Side-chain replacements in an antibody Fv modelled against a lipoyl-binding domain

The target was a lipoyl-binding domain-containing protein from the Terrabacteria group.

Target sequence: MLYEVTMPKLGMTMEEGEIVEWHVQEGDYVREGDLVLTILTEKATVEIESPMSGRVVEIRVEAGEVVPIGEVVAVVDLDAPPPE

Starting Fv, numbered sequentially along each chain: VH: DVQLQESGPSLVKPSQTLSLTCSVTGDSITNDFYSWIRKFPGNRLEYMGYVSESGDIYYNPSLKSRISITRDTSKNQYYLDLNSVTTEDTATYYCANGTFSYWGQGTLVTVSA VL: DIVLTQSPATLSVTPGNSVSLSCRASQSVGDNLHWYQQKSHESPRLLIKYATYRESGIPSRFSGSGSGTDFTLSINSVETEDFGMYFCQQYSLRDTTFGGGTKLEIK

Structure prediction before any mutation:
Amino acid sequence: MLYEVTMPKLGMTMEEGEIVEWHVQEGDYVREGDLVLTILTEKATVEIESPMSGRVVEIRVEAGEVVPIGEVVAVVDLDAPPPE
Amino acid sequence: DVQLQESGPSLVKPSQTLSLTCSVTGDSITNDFYSWIRKFPGNRLEYMGYVSESGDIYYNPSLKSRISITRDTSKNQYYLDLNSVTTEDTATYYCANGTFSYWGQGTLVTVSA
Amino acid sequence: DIVLTQSPATLSVTPGNSVSLSCRASQSVGDNLHWYQQKSHESPRLLIKYATYRESGIPSRFSGSGSGTDFTLSINSVETEDFGMYFCQQYSLRDTTFGGGTKLEIK
């Protein structure tokens, strides 16, 4: 099962966010609660944790890009085995 | 368990549009990615594209000008249209989920005048 | 495009013997390499995901190894039900490709 990670809405007036930094790369296994990316909103930088465990299959948006809320920024394979 | 089944015509004439349906049972197609793959005579497999869980679409660049993938979530079906076909598009067409753990049975489509 | 080259094209083996099937990638895919079996008149069946992880329900005689560009599917003590086509695949969603396959046949 593949899961799409989207730009979250973190405020009532937020329409977009900037990817400041990815803390993971394609092929990495992340666990629920792991730091995945830092985004910049109009007012703040925010650290985003993974809501689920899985393997990062694709990072669709590079650091420095601005994307609208709901835009897919990464894809995670939830059925990927954790590393040994 | 997810089950997939391809349906559509087995014979298509050159220059026409090849149109296939994948019917999915056992889960909603909004819960995973769903793909089209084809196998040519001689056993070569080609990845064609996907529809994502949110409805985002990807096409293999080699097919991008001719391919369309759509879905109908109310019917739990997704579709392949391949336009301007030639005899080189003769293949067995498969639908599969995003991690390729579930496959349809495949349907042979022959492109012949 | 990432090209996956499988060798040999055909492998003849007597049941009970062990075999190794090779898949070579044109550039590093890390461990993003998966193996499928396809028997005559059947759809592909996922055997190994992420180079080394056997899919649920797959017999323990199947194992995968390798990383980067060189990968191997091993079948220990081949059974008659194992004959058919074997494909390697890499999938990074927008760059998904398959190898040309190895036919495993009875000697």

All structures and effects on binding described here were inferred by computation, and none was observed experimentally.

The first round changed light-chain tyrosine 50 to leucine in the starting design, which served as the initial template. This CDR-L2 tyrosine lay against target Arg55, Asp77, Ala80 and Pro81 and formed a hydrogen bond with Asp77. The variant was predicted to bind much worse, and the template was kept. The model could no longer place the Fv reliably on the target. Leucine lacks both the broad ring and the hydroxyl, so it probably could neither cover this patch nor satisfy the aspartate.

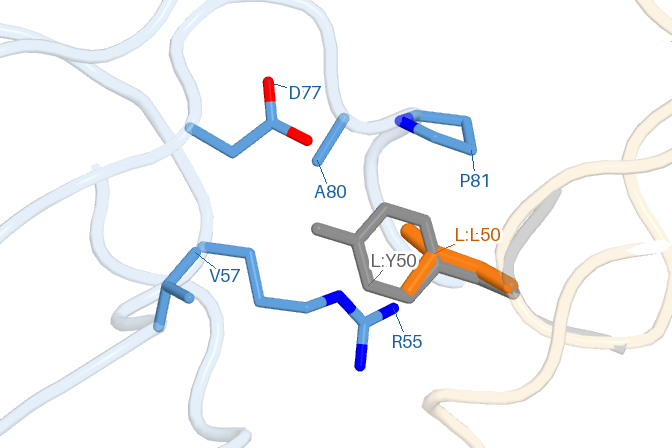
Light-chain tyrosine 50 to leucine, overlaid on the template's pose near target Arg55, Val57, Asp77, Ala80 and Pro81, with the old side chain gray, the new one orange and target residues blue. Dashes in these pictures mark polar contacts in a single prediction; the text counts only contacts that most of the models share.

The second round combined heavy-chain glutamate 53 to asparagine with light-chain tyrosine 91 to aspartate and leucine 93 to glycine. The glutamate had touched target Tyr3 and Glu4, bonding to the backbone of Glu4 despite their like charges. In CDR-L3, the tyrosine had hydrogen-bonded to target Asp77, and the leucine had rested on Val57, Glu58 and Val75. Predicted affinity was far lower, and the replacements were discarded. No dependable binding mode emerged. An aspartate facing target Asp77 and the loss of the leucine's nonpolar surface were both plausible causes, but their effects could not be separated.

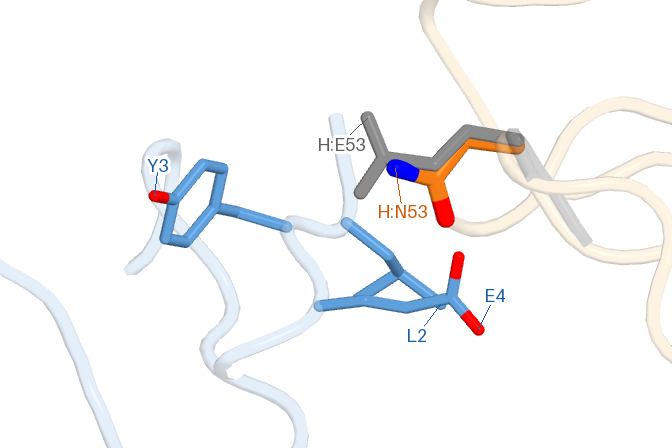
Heavy-chain glutamate 53 to asparagine, overlaid on the template's pose beside target Leu2, Tyr3 and Glu4.

In the third round, heavy-chain phenylalanine 33 went to tyrosine, heavy-chain tyrosine 50 to lysine, and light-chain tyrosine 53 to glycine. The phenylalanine had contacted target Leu2, Glu4 and Val75, the heavy-chain tyrosine had hydrogen-bonded to Arg60, and the light-chain tyrosine had leaned on Pro81. By the model, this variant was much less likely to bind, so the template stood. Heavy-chain Tyr33 bonded to target Glu4 and Arg60 but left Val75, heavy-chain Lys50 found no lasting partner, and light-chain Gly53 only grazed Pro81. Heavy-chain Ser52 also lost its bond to target Glu4. New hydrogen bonds, including some elsewhere, apparently did not repay the lost contacts.

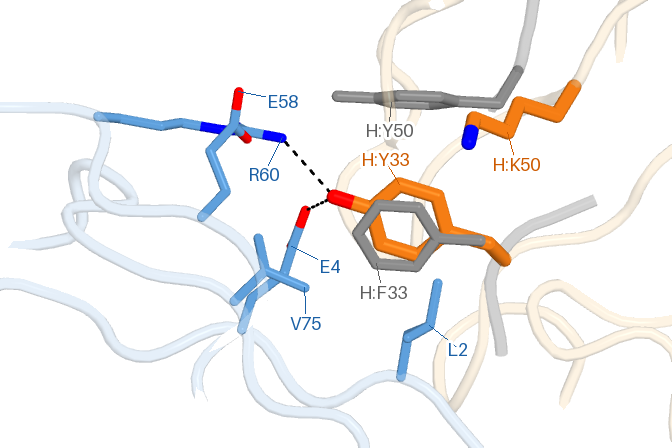
Heavy-chain phenylalanine 33 to tyrosine and tyrosine 50 to lysine, with target Leu2, Glu4, Glu58, Arg60 and Val75.

The fourth round changed only heavy-chain serine 54 to threonine. This CDR-H2 serine had hydrogen-bonded to target Glu4 through both backbone and side chain. The replacement was predicted to diminish binding greatly and was not retained. Threonine preserved the bonding and added packing against Glu4, so the contacts did not explain the result. Its extra methyl group may have strained the loop around the carboxylate.

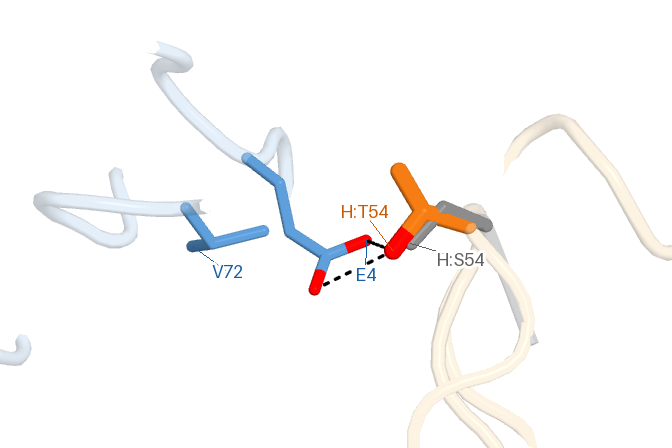
Heavy-chain serine 54 to threonine, with target Glu4 and Val72.

The fifth round took heavy-chain isoleucine 29 to lysine, at a CDR-H1 position with no persistent target contact. The variant was predicted to bind better and became the template. The lysine did not engage the target either, but other contacts shifted. Heavy-chain Thr99 gained a hydrogen bond to target Asp79, and heavy-chain Tyr50 lost its bond to Arg60. Heavy-chain Glu53 left target Tyr3 and now bonded to Glu4 through its own backbone. The benefit was presumably indirect, arising from loop adjustment or from added positive charge against an acidic target.

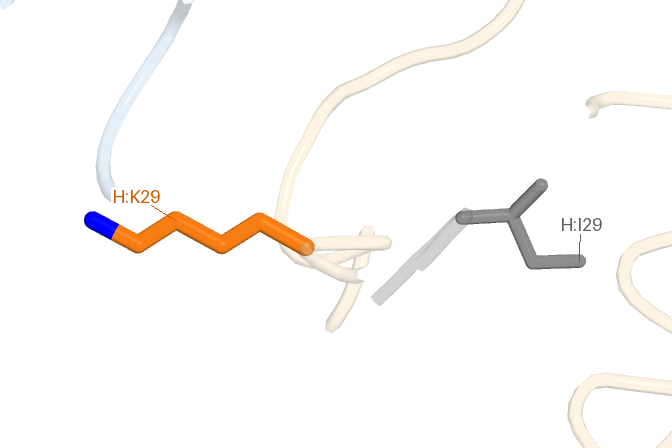
Heavy-chain isoleucine 29 to lysine, with the earlier binder overlaid on the new pose and no target residue near enough to draw.

The sixth round paired two heavy-chain replacements, glutamate 53 to alanine and aspartate 56 to leucine. The glutamate's backbone had bonded to target Glu4, while the aspartate had formed a salt bridge with Arg60. Predicted affinity was higher, and both were carried forward. Ala53 made only slight contact with target Glu4, whereas Leu56 settled against Arg60 and Val72. Light-chain Arg94 gained a salt bridge to target Glu26, and light-chain Leu93 lost touch with Val57. Removing acidic groups near Glu4 and covering a nonpolar patch may together have outweighed the lost salt bridge, although neither replacement was tested alone.

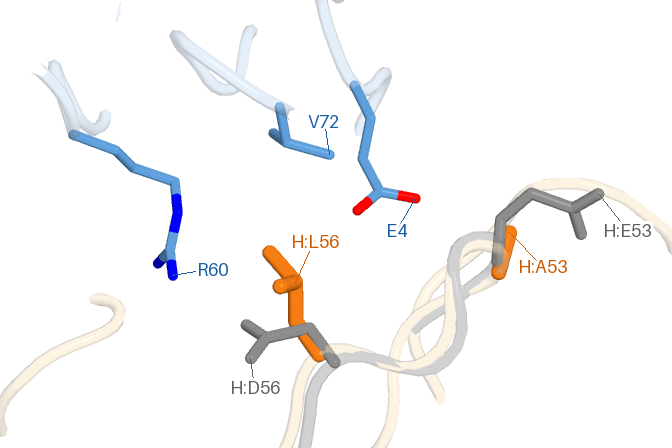
Heavy-chain aspartate 56 to leucine and glutamate 53 to alanine, with target Glu4, Arg60 and Val72.

The seventh round changed heavy-chain leucine 56 to histidine, light-chain tyrosine 53 to isoleucine and light-chain leucine 93 to proline. These residues had contacted target Arg60 and Val72, Pro81, and Glu58 and Val75, respectively. The combination was predicted to bind much worse and was set aside. Light-chain Ile53 still reached target Pro81, but heavy-chain His56 merely brushed Glu4 and Arg60, and light-chain Pro93 kept only Glu58. The light chain also lost its Tyr91 bond to target Asp77 and its Arg94 bridge to Glu26. Uncovering both target valines probably contributed to the decline.

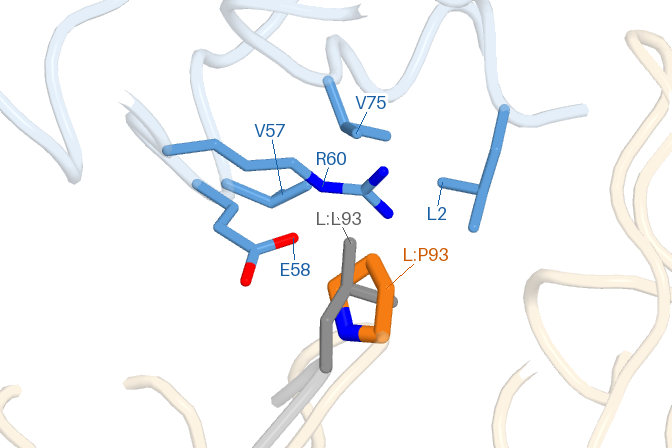
Light-chain leucine 93 to proline, with target Leu2, Val57, Glu58, Arg60 and Val75.

In the eighth round, heavy-chain tyrosine 58, which had no stable contact with the target, was changed to arginine. Predicted affinity was essentially unchanged, and the template kept its tyrosine. The arginine formed a salt bridge with target Glu58 but also came close to Arg60, so attraction and repulsion may have cancelled.

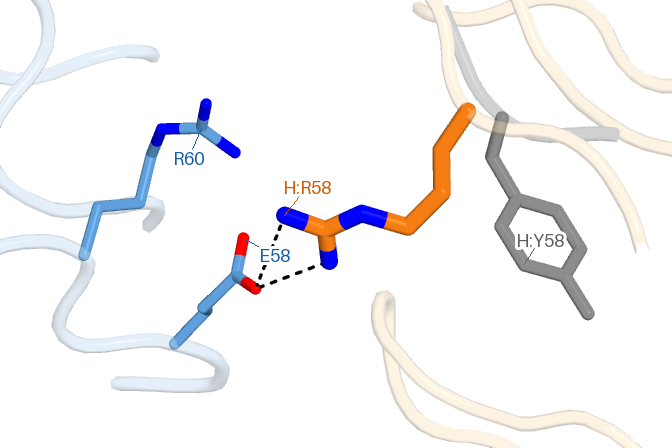
Heavy-chain tyrosine 58 to arginine, with target Glu58 and Arg60.

The ninth round made two light-chain replacements, tyrosine 91 to aspartate and arginine 94 to glutamate. The tyrosine had hydrogen-bonded to target Asp77, and the arginine had formed salt bridges with Glu26 and Glu58. The model rated the variant far less likely to bind, and it was dropped. Its position on the target was too uncertain to assign contacts. Both replacements put carboxylates where the template faced acidic target residues, making repulsion a likely explanation.

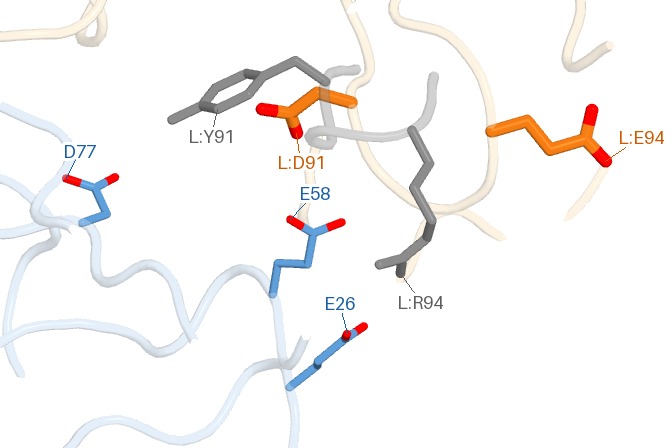
Light-chain tyrosine 91 to aspartate and arginine 94 to glutamate, overlaid on the template's pose near target Glu26, Glu58 and Asp77.

The tenth round joined heavy-chain aspartate 32 to leucine and serine 52 to aspartate with light-chain tyrosine 91 to methionine. The original aspartate had touched target Met1 and bonded to the Leu2 backbone, while the serine and tyrosine had bonded to Glu4 and Asp77, respectively. These replacements were predicted to diminish binding sharply, and none was kept. The model settled on no reliable complex. Leucine and methionine side chains could not reproduce the old hydrogen bonds, and heavy-chain Asp52 would probably have repelled target Glu4.

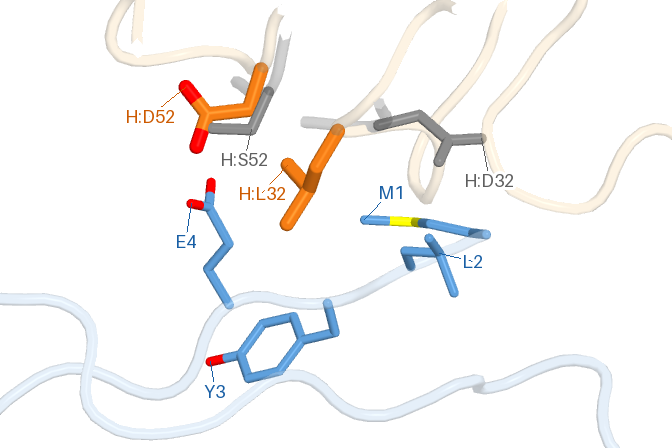
Heavy-chain aspartate 32 to leucine and serine 52 to aspartate, overlaid on the template's pose beside target Met1, Leu2, Tyr3 and Glu4.

The eleventh round changed heavy-chain threonine 30 to serine, heavy-chain isoleucine 57 to threonine and light-chain threonine 96 to serine. None of these residues had consistently touched the target. The set was predicted to boost binding, and the variant became the template. The new side chains likewise made no lasting target contact. In the light chain, however, Asn32 gained a hydrogen bond to target Arg55 and Arg94 gained one to the Ile59 backbone, while Tyr91 lost its bond to Asp77. The smaller residues may have let the loops settle differently, but no single replacement could be credited.

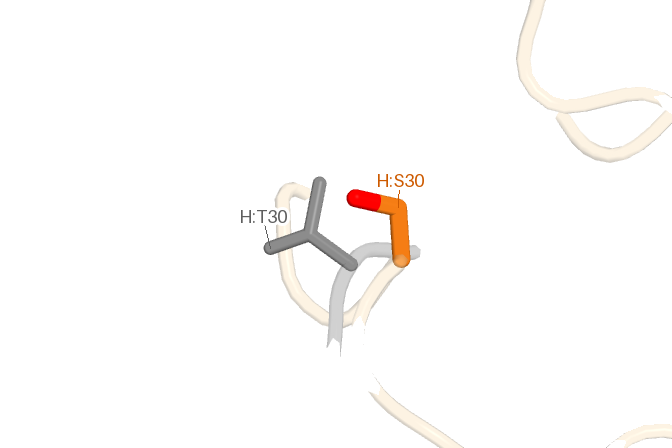
Heavy-chain threonine 30 to serine, with no target residue near enough to draw.

The twelfth round altered the heavy chain, taking aspartate 32 to valine, leucine 56 to serine and threonine 99 to glycine. The aspartate had contacted target Met1 and the Leu2 backbone, the leucine Arg60 and Val72, and the CDR-H3 threonine Met1 and Leu2. Predicted affinity was much lower, and the template was unchanged. Heavy-chain Val32 and Gly99 scarcely reached target Leu2, and Ser56 traded the leucine's packing for a hydrogen bond to Arg60. Light-chain Asn32 also lost its bond to target Arg55. A looser hold on the target's N-terminus and on Val72 was the likely cost.

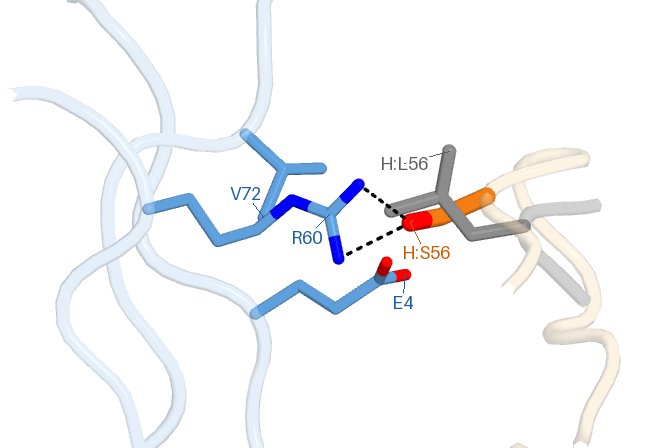
Heavy-chain leucine 56 to serine, with target Glu4, Arg60 and Val72.

In the thirteenth round, heavy-chain serine 52 went to histidine and heavy-chain glycine 98 to leucine. The serine had hydrogen-bonded to target Glu4, and the glycine had lain in marginal contact with Leu2. The variant was predicted to bind far worse and was not adopted. No trustworthy arrangement of the complex was found. Both replacements added bulk close to the target's N-terminal strand, which suggested crowding at one or both sites.

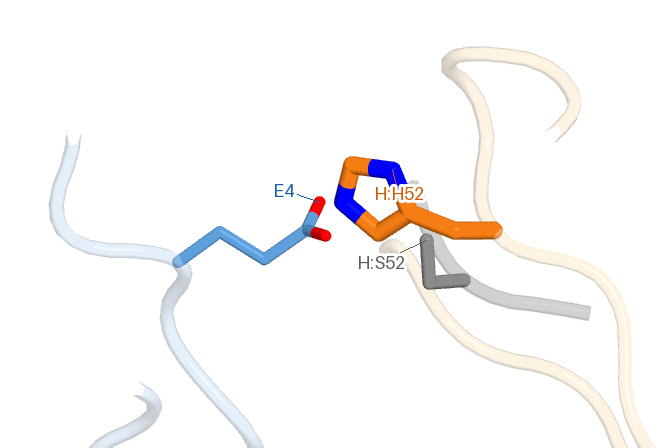
Heavy-chain serine 52 to histidine, overlaid on the template's pose beside target Glu4.

The fourteenth round introduced light-chain tyrosine 50 to leucine into the current template, where the tyrosine contacted target Arg55, Asp77, Ala80 and Pro81 and hydrogen-bonded to Asp77. By the model, the variant was much less likely to bind, and the tyrosine stayed. As in the first round, the Fv could not be placed with confidence. The intervening gains had apparently not reduced the dependence on this side chain.

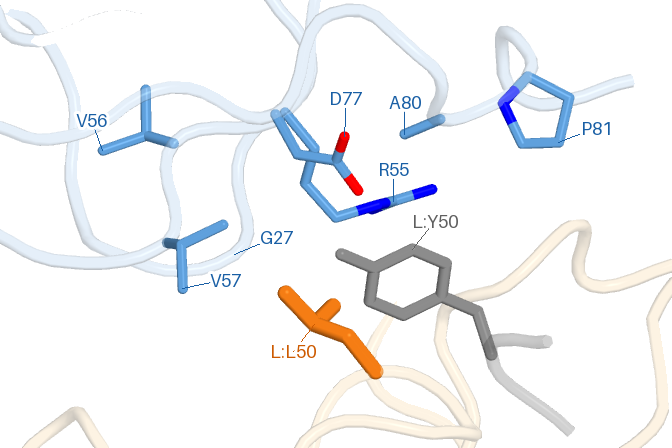
Light-chain tyrosine 50 to leucine, with target Gly27, Arg55, Val56, Val57, Asp77, Ala80 and Pro81.

The fifteenth round combined heavy-chain leucine 56 to serine with light-chain leucine 93 to proline. The former leucine had rested against target Arg60 and Val72, the latter against Glu58 and Val75. The pair was predicted to bind worse and was not carried forward. Light-chain Pro93 kept those contacts and added target Val57, but heavy-chain Ser56 only skimmed Glu4 and Arg60. Light-chain Arg94 lost its links to target Glu26 and Ile59 and approached the like-charged Arg60, and light-chain Asn32 lost its bond to Arg55. Poorer coverage of Val72 and the less favorable arginine environment may both have mattered.

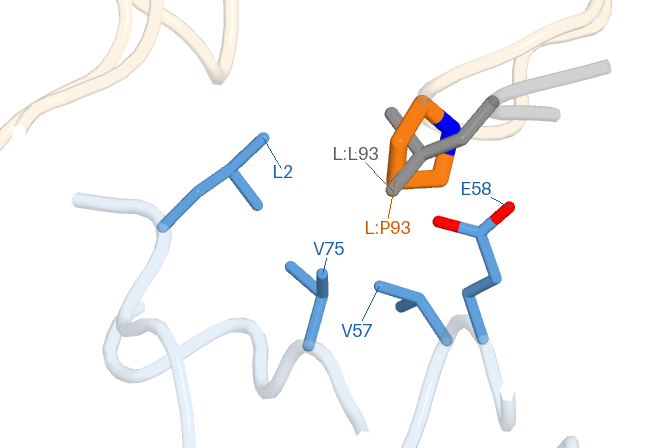
Light-chain leucine 93 to proline, with target Leu2, Val57, Glu58 and Val75.

The best design overall was therefore the template from the eleventh round, which had a confidently modelled interface and was predicted to bind far better than the starting Fv. It carried heavy-chain Lys29, Ser30, Ala53, Leu56 and Thr57 and light-chain Ser96.

Final Fv sequence: VH: DVQLQESGPSLVKPSQTLSLTCSVTGDSKSNDFYSWIRKFPGNRLEYMGYVSASGLTYYNPSLKSRISITRDTSKNQYYLDLNSVTTEDTATYYCANGTFSYWGQGTLVTVSA VL: DIVLTQSPATLSVTPGNSVSLSCRASQSVGDNLHWYQQKSHESPRLLIKYATYRESGIPSRFSGSGSGTDFTLSINSVETEDFGMYFCQQYSLRDSTFGGGTKLEIK

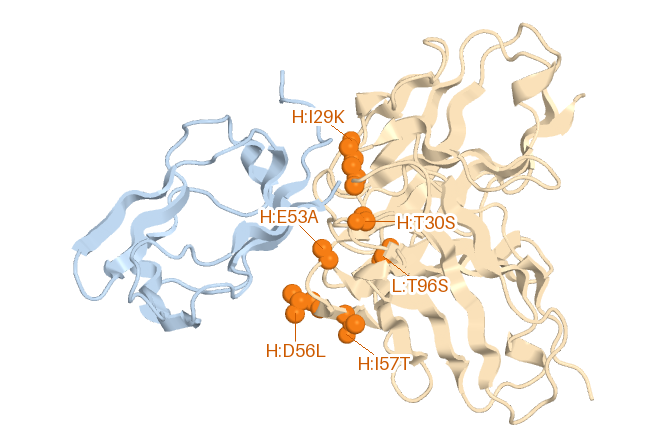
The whole final complex, with the target pale blue, the binder pale orange and side chains that differ from the start as orange spheres.

Taken together, the predictions favored a binder that matched the target's acidic groups while covering the nonpolar patches between them. The clearest preferences, from single replacements, were for tyrosine over leucine at light-chain 50, spanning target Arg55, Asp77, Ala80 and Pro81, and for serine over threonine at heavy-chain 54, facing Glu4. Evidence for the other interface positions came from combined replacements and modelled contacts and was less certain. In the heavy chain, it favored small, uncharged Ser52 and Ala53 around target Glu4, Asp32 and Thr99 against Met1 and Leu2, the Phe33 ring over Leu2 and Val75, and nonpolar Leu56 over Arg60 and Val72. In the light chain, it favored Leu93 against target Val75, positively charged Arg94 between Glu26 and Glu58, Asp31 and Asn32 as polar partners for Arg55, and the Tyr53 ring against Pro81.

The predictions disfavored new carboxylates facing target Glu4, Glu26, Glu58 or Asp77, added bulk beside the N-terminal strand, and the exchange of nonpolar packing for hydrogen bonds. An extra salt bridge beside a like charge brought no predicted gain, whereas some replacements just outside the contact surface did.